Target, a DinB-like domain-containing protein from the Parcubacteria group: MGKEQETTKEREPMLEVLLKGWRETRQLTLDWIEALSVEQLNQELPRPGLNSYTKHIYEMGEVQRIYTAVLVGEKPDMEKVTSLTFESEKMVTKTKDELKQFLNECDRKFYEVVNKVKDWQEKVSVFGVDVSKFGVIELLIRHETLHHGQFIAFGYILGIQFPQSWIDAWALPTK

Starting minibinder: MSLFEEILDEIYERLSPDTNPYDLAYEMAEKYFERMKKSPDDFYIFYSFILGIIEFVRAEQSR

Structure prediction before any mutation:
């Protein structure tokens, strides 16, 4: 009895930590978009599947939509993530603002949903993993950060000049 | 050599078809985390970052 009350009292500090981490993670993605040209964002990367930064960015946003749906018990649209990954010839962006607006809309809906969650300890299943709703935010951060590792590795090989916020976050080379 | 370049070089040296990528990512996160000068709360974020680099190298080396 008392331990569940103590856990409940600590939920909002944990949420603040997780949301701060998410804001920092998403800001790095937005900084990357701003630092690259549209040509670089659409440039073919040497891999199958998600073979441009643009495709990675759309996949990040669609995965955020999946986690957002899970937080409120809605059925996520898994087909959209799958199809976006492999329509390579048609998944280009015309402007950086197009990508930013997409991510900002994903974020707007996410925060709307976050404000509606009442029990952050409630367990949910997503991508075959059982986690608390707190854990959903952690998985979102870790998923986007995994893409950041790939961005830097490709960028390093392609000779992309890294934005300062990324150099600071990951101790990247400056030249 | 930057810390990122050290991490990337080590991944190229150690990653093989027999390597468990999750175990390698965890070991490397433990090895390099202190040098990143991040909050202790960021360990699994850094682990995920390293796992992303491993996924890149695996995709590049895939046959």
């Amino acid at each position: 009895m008392g331990k569940e009350q103590e856990t409940t009292k600590e939920r909002e500090p944990m949420l603040e930590v997780l949301l701060k981490g998410w804001r920092e993670t998403r800001q790095l993605t937005l900084d990357w978009i701003e630092a690259l040209s549209v040509e670089q964002l659409n440039q073919e990367l040497p891999r199958p599947g998600l073979n441009s930064y643009t495709k990675h960015i759309y996949e990040m946003g669609e995965v955020q939509r999946i986690y957002t749906a899970v937080l409120v018990g809605e059925k996520p649209d898994m087909e959209k993530v799958t199809s976006l990954t492999f329509e390579s010839e048609k998944m280009v962006t015309k402007t950086k603002d197009e990508l930013k607006q997409f991510l900002n809309e994903c974020d707007r809906k996410f925060y709307e949903v976050v404000n509606k969650v009442k029990d952050w300890q409630e367990k949910v299943s997503v991508f075959g993993v059982d986690v608390s709703k707190f854990g959903v935010i952690e998985l979102l951060i870790r998923h986007e950060t995994l893409h950041h590792g790939q961005f830097i590795a490709f960028g390093y090989i392609l000779g992309i000049q890294f934005p300062q916020s990324w150099i600071d976050a990951w101790a990247l080379p400056t030249k | 050599m930057s810390l990122f370049e050290e991490i990337l070089d080590e991944i190229y040296e150690r990653l093989s078809p027999d390597t468990n990528p999750y175990d390698l990512a965890y070991e490397m996160a433990e090895k390099y985390f202190e040098r990143m000068k991040k909050s202790p709360d960021d360990f699994y974020i850094f682990y995920s970052f390293i796992l992303g680099i491993i996924e890149f190298v695996r995709a590049e080396q895939s046959r």

The site is a largely nonpolar helical face of the target, running from Ile141 to Ile157, flanked by Arg47 and the stretch from Ala169 to Pro173. The binder lays helix 3 along this face, while the start of helix 1 meets target Tyr156 and Pro173. All structures and outcomes here are computed, and none is a measurement of binding.

Edits always refer to the binder, and the baseline is the best design so far.

## Mutant 1

Problem: Binder Glu60 grazes target Ile157, and Arg63 has no lasting contact. What do E60Y and R63Q do?

Solution: The mutant is predicted to bind better and becomes the baseline. Tyr60 packs against target Pro46 and Ile157, Gln63 stays free, and binder Phe4 gains a backbone hydrogen bond with target Ala171. A ring plausibly suits that nonpolar patch better than a carboxylate.

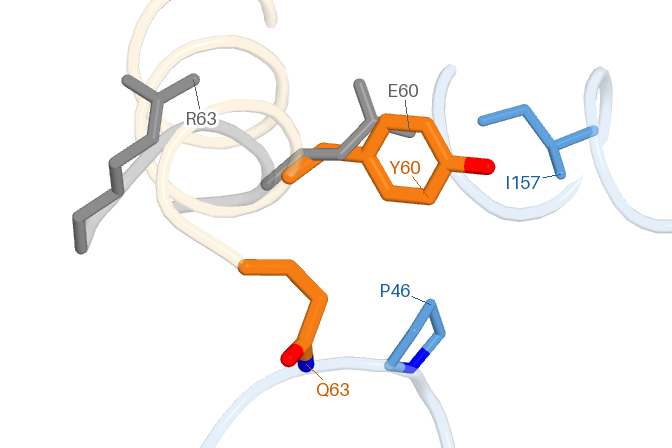
E60Y and R63Q with target Pro46 and Ile157; old side chains are gray, new ones orange and target residues blue. These views use one predicted model apiece and draw its polar contacts as dashes; the discussion ignores those that don't recur across predictions.

## Mutant 2

Problem: Binder Phe4 nestles among target Ile152, Tyr156, Leu172 and Pro173, Leu51 touches Leu146, and Glu55 skims Leu146 and Gln150. How do F4Y, L51P and E55I fare?

Solution: They underperform badly in silico, with no reliable docking. Proline probably disrupts helix 3, and the added hydroxyl may not suit Phe4's greasy pocket.

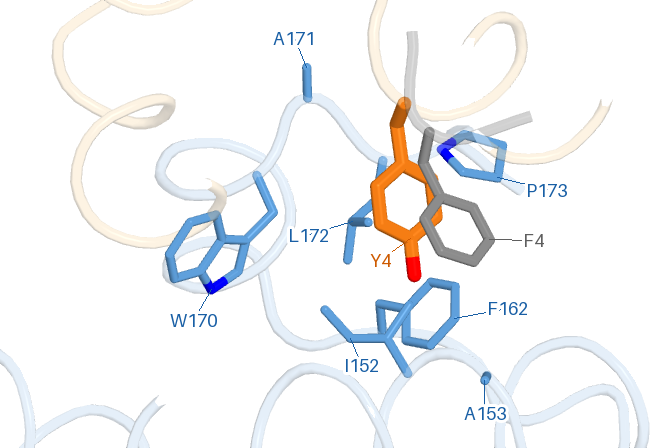
F4Y overlaid on the baseline pose, near target Ile152, Leu172 and Pro173.

## Mutant 3

Problem: Binder Gly52 lies just off target Leu146, Gly149 and Gln150, while Phe56 covers Ala153, Phe154 and Ile157. What follows from G52E and F56Y?

Solution: Predicted binding drops sharply, and the binder's placement becomes uncertain. Glutamate may simply not fit where glycine faces the target helix, though Tyr56 could share the blame.

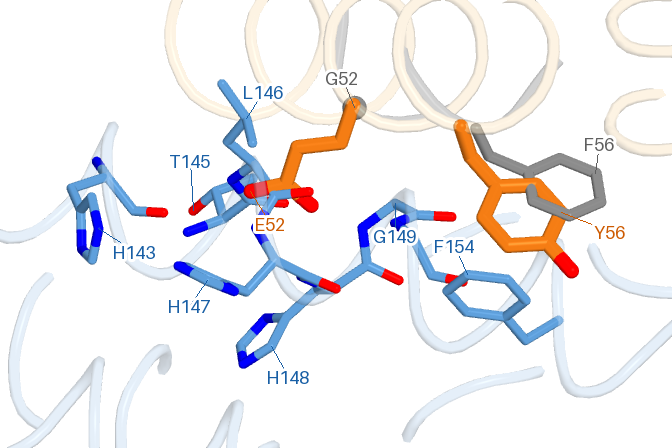
F56Y and G52E overlaid on the baseline pose, near target Leu146, Gly149, Gln150 and Phe154.

## Mutant 4

Problem: Binder Lys38 hydrogen-bonds to the target's Ala169 backbone and leans on Trp170. Phe49 meets Gly149, Ile152 and Trp170, and Tyr60 meets Pro46 and Ile157. What about K38L, F49L and Y60R?

Solution: This mutant is far inferior by the score and has no trustworthy pose. Losing two rings and a hydrogen-bond donor together probably strips away too much of the interface.

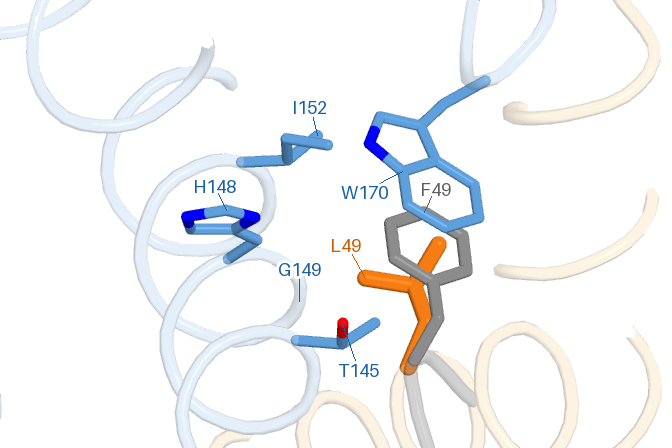
F49L overlaid on the baseline pose, near target Gly149, Ile152 and Trp170.

## Mutant 5

Problem: Binder Leu3 touches target Ala171, Glu5 hydrogen-bonds to Tyr156 and rests on Pro173, and Phe49 sits beside Trp170. How do L3N, E5M and F49R compare?

Solution: They are expected to hurt greatly, and no convincing complex emerges. Burying arginine's charge in the nonpolar space around position 49 is a likely cause.

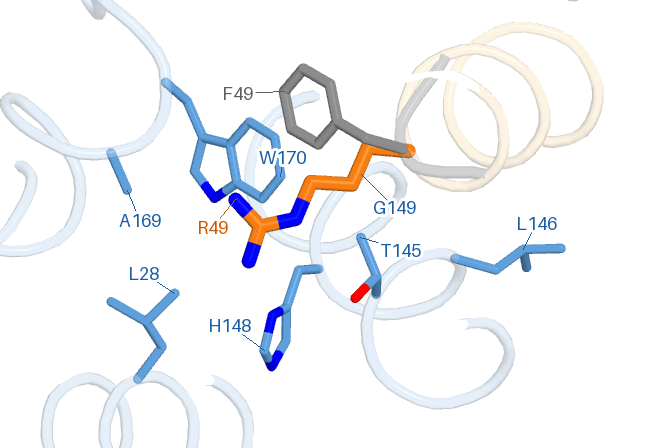
F49R overlaid on the baseline pose, near target His148, Gly149 and Trp170.

## Mutant 6

Problem: Binder Glu5 contacts target Tyr156 and Pro173, Met36 rests on Trp170, and Glu55 brushes Leu146 and Gln150. What comes of E5Q, M36V and E55G?

Solution: The mutant is predicted to bind much worse, without a dependable pose. Valine and glycine both favor helices less than the residues they replace, which may unsettle the binder.

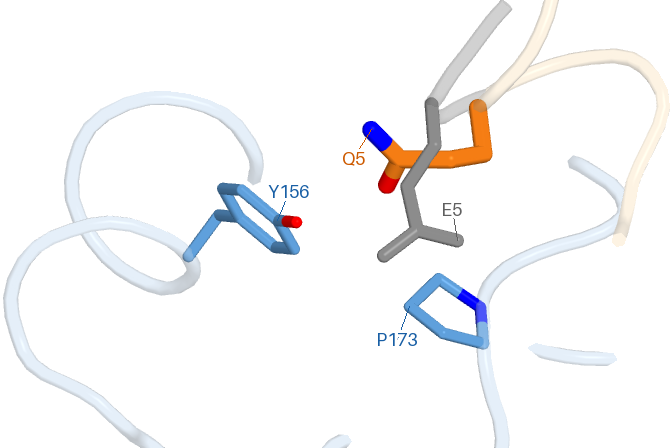
E5Q overlaid on the baseline pose, near target Tyr156 and Pro173.

## Mutant 7

Problem: Binder Leu3 touches target Ala171, Phe4 fills the pocket by Ile152 and Leu172, and Ile45 lies against Ile141 and Thr145. What do L3Y, F4Y and I45V change?

Solution: They diminish predicted binding steeply. Tyr3 and Val45 keep their partners. Tyr4 hydrogen-bonds to the target backbone at Gly149 and Ala153 but loses Pro173 and the Ala171 bond, while binder Glu5 and Leu8 also lose packing. The hydroxyl may push helix 1 out of position.

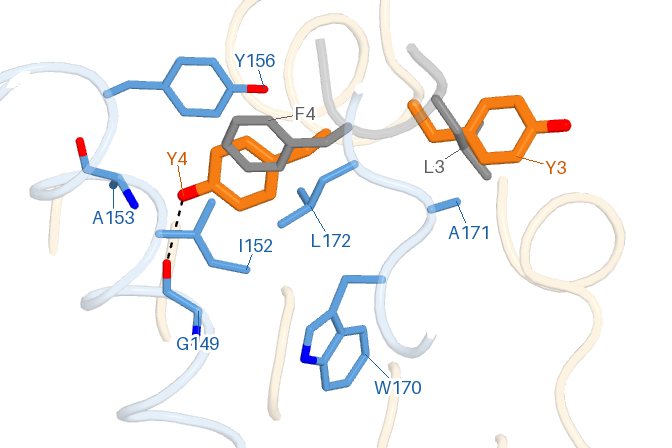
F4Y and L3Y with target Gly149, Ala153, Tyr156 and Ala171.

## Mutant 8

Problem: Binder Glu27 and Ser39 have no steady partners, and Glu55 only skims target Leu146 and Gln150. Where do E27D, S39R and E55Q lead?

Solution: The mutant outperforms the baseline in silico and replaces it. Arg39 hydrogen-bonds to target Thr25 and packs against Leu28 and Ala169, Gln55 settles on Leu146, and Asp27 stays free. Binder Pro40 takes over from Lys38 at target Trp170. Arginine's reach and a neutral position 55 may both contribute.

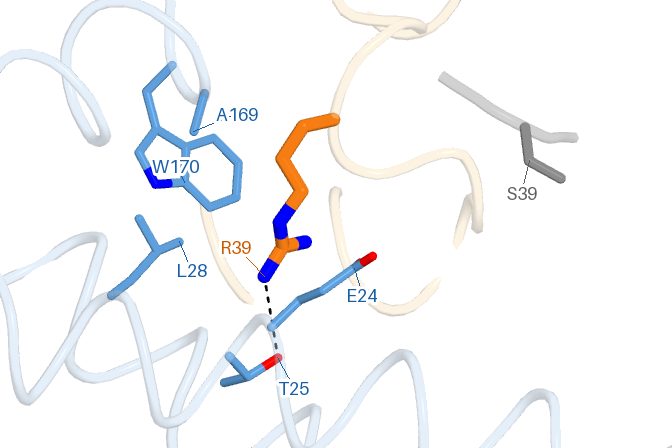
S39R with target Thr25, Leu28 and Ala169, the old binder overlaid on the new pose.

## Mutant 9

Problem: Binder Gly52 sits close to target Gly149, and Ala59 grazes Arg47. How do G52D and A59E perform?

Solution: They are far inferior by the score, leaving the pose unresolved. Whatever Glu59 might offer Arg47, aspartate at position 52 probably crowds the target helix.

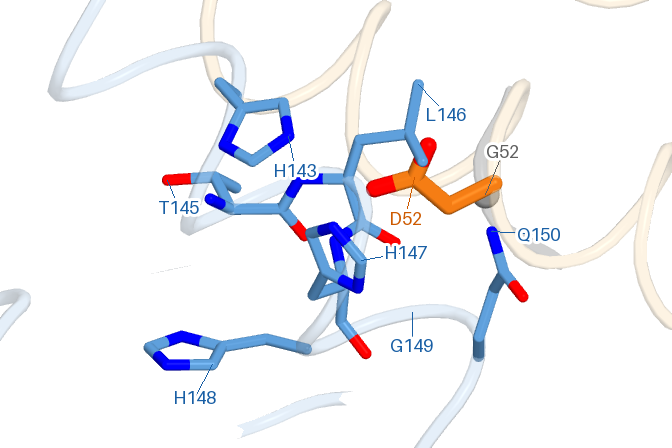
G52D overlaid on the baseline pose, near target Leu146, Gly149 and Gln150.

## Mutant 10

Problem: Binder Gln55 touches target Leu146, and Gln63 now touches Pro46. What happens when Q55E and Q63R restore the starting residues?

Solution: Predicted binding worsens. Neither restored residue holds a contact, and binder Arg39 loses target Thr25 and Ala169, although Tyr32 reaches Trp170. Neutral amides may sit more easily than charges against these nonpolar partners.

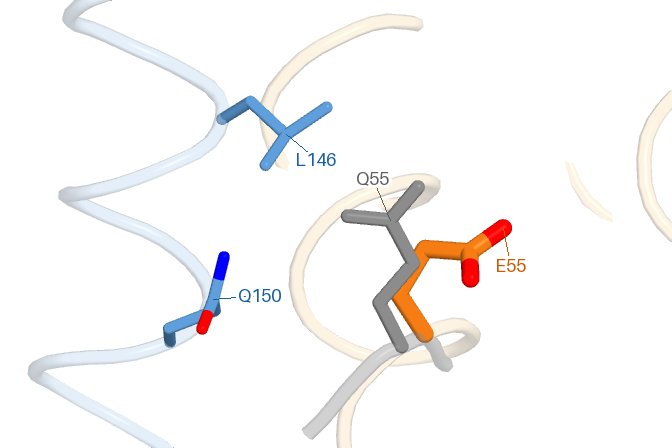
Q55E with target Leu146 and Gln150.

## Mutant 11

Problem: Binder Glu5 bonds to target Tyr156, Asp42 lies near the like-charged Glu138, and Tyr60 covers Pro46 and Ile157. What is the effect of E5A, D42S and Y60W?

Solution: The score is about level, so the baseline stays. Ala5 loses the hydrogen bond, Ser42 removes the charge pairing, and Trp60 packs against target Arg47, Leu50 and Ile157, its backbone bonding to Arg47. Gains and losses may cancel.

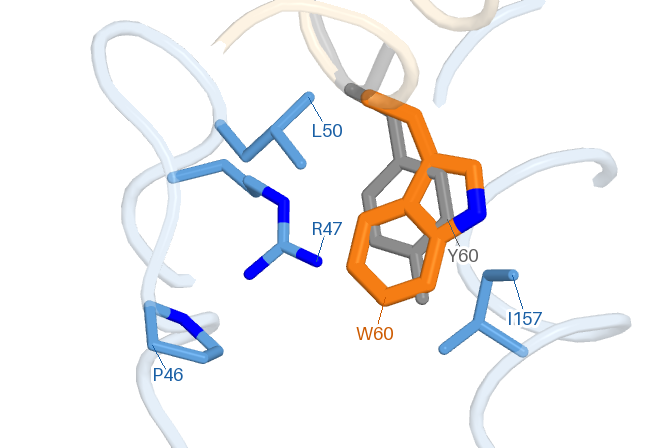
Y60W with target Pro46, Arg47, Leu50 and Ile157.

## Mutant 12

Problem: Binder Phe56 spans target Leu45, Gln150, Ala153, Phe154 and Ile157, while Gln61 and Ser62 lack partners. How do F56A, Q61L and S62E fare?

Solution: This mutant is superior by the score and is the new baseline. Ala56 keeps only Gln150 and Phe154, and Leu61 and Glu62 stay free. Binder Lys38 regains target Ala169 and Trp170, while Arg39 leaves Thr25 and nears the like-charged Lys20. These contacts do not readily explain the gain, though alanine may let helix 3 seat more comfortably.

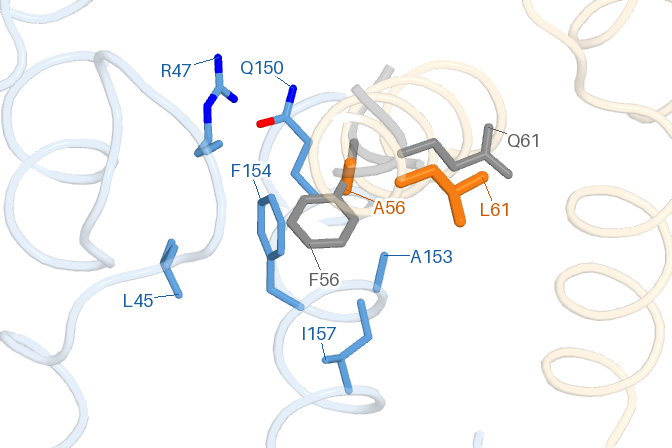
F56A and Q61L with target Gln150, Ala153, Phe154 and Ile157.

## Mutant 13

Problem: Binder Glu5 meets target Tyr156 and Pro173, and Gly52 faces Gly149. What do E5V and G52T bring?

Solution: They are expected to hurt severely, and the binder finds no credible placement. Since an earlier mutant tolerates alanine at position 5, suspicion falls mainly on threonine's bulk at 52.

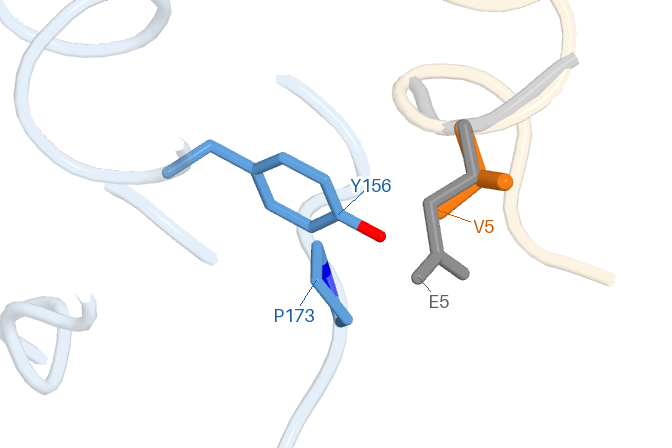
E5V overlaid on the baseline pose, near target Tyr156 and Pro173.

## Mutant 14

Problem: Binder Lys38 holds target Ala169 and Trp170, Ile45 touches Ile141 and Thr145, and Ala56 touches Gln150 and Phe154. What about K38M, I45T and A56L?

Solution: The mutant underperforms heavily in silico. Met38 loses the hydrogen bond and Trp170, Thr45 loses Ile141, and binder Leu3 and Phe4 let go of target Ala171. Leu56 adds Ala153, apparently too little to compensate.

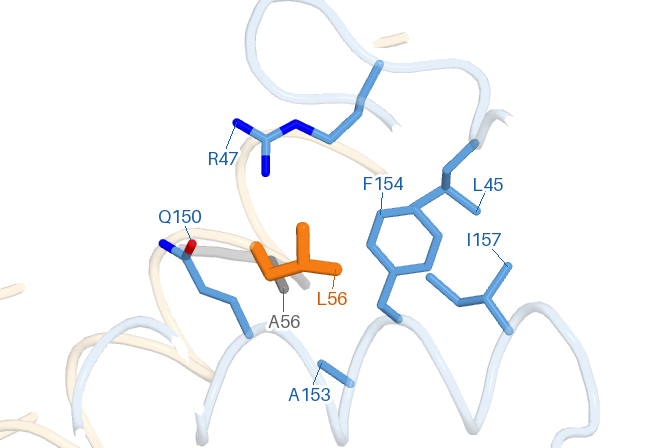
A56L with target Gln150, Ala153 and Phe154.

## Mutant 15

Problem: Binder Arg39 lies near target Lys20, and Ala56 rests on Gln150 and Phe154. How do R39N and A56F compare?

Solution: The pair is predicted to bind worse. Asn39 has no steady partner, and Phe56 covers target Ala153, Phe154 and Ile157. This fits a preference for a small residue at 56, but losing arginine could also matter.

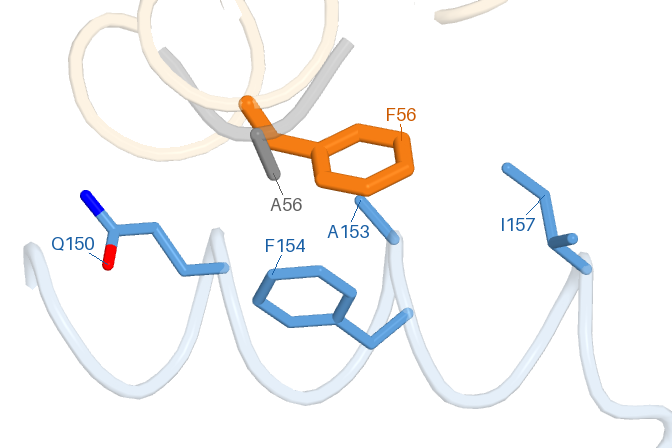
A56F with target Gln150, Ala153, Phe154 and Ile157.

## Mutant 16

Problem: Binder Tyr12 grazes target Ile157, Ile45 meets Ile141 and Thr145, and Gln63 meets Pro46. What do Y12W, I45M and Q63I do?

Solution: Predicted binding is essentially unchanged, and the baseline stands. Met45 keeps both partners, suggesting that another sizable nonpolar residue can serve there. Trp12 and Ile63 make no lasting contact, perhaps offset by a new salt bridge from binder Glu62 to target Arg47.

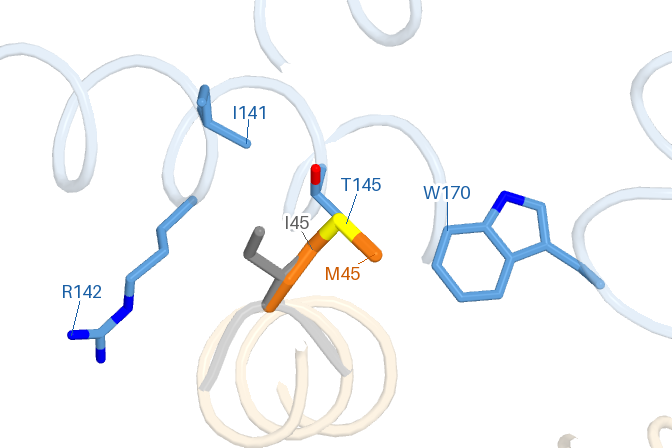
I45M with target Ile141 and Thr145.

## What the target wants

The best design is mutant 12, predicted to bind far better than the start, with a confidently modelled interface. It carries E27D, S39R, E55Q, F56A, E60Y, Q61L, S62E and R63Q.

Final sequence: MSLFEEILDEIYERLSPDTNPYDLAYDMAEKYFERMKKRPDDFYIFYSFILGIIQAVRAYLEQ

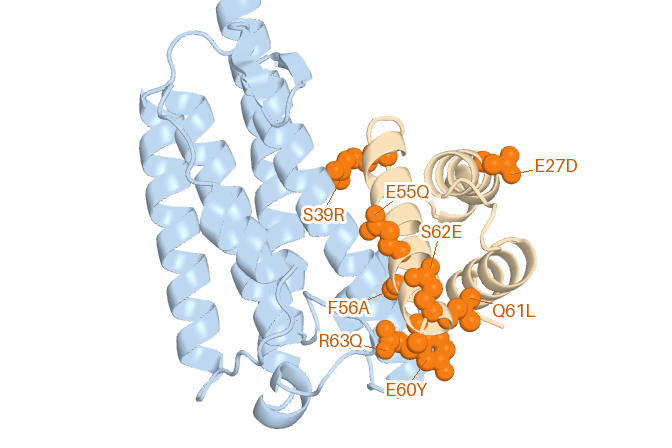
The final complex, target pale blue and binder pale orange, with side chains that differ from the start as orange spheres.

Every mutant combines edits, so lessons about single positions are inferences. The predictions favor binder Phe4 in the pocket by target Ile152 and Leu172, Phe49 against Gly149 and Trp170, and isoleucine or methionine at 45 over Ile141. Binder Lys38 and Ser48 supply hydrogen bonds to target Ala169 and Arg142. Further along helix 3, the predictions favor glycine at 52, neutral glutamine at 55, alanine at 56 and an aromatic ring at 60 against target Ile157.

They disfavor any tested side chain at binder position 52, tyrosine at 4, leucine or arginine at 49, and proline or added glycine within helix 3.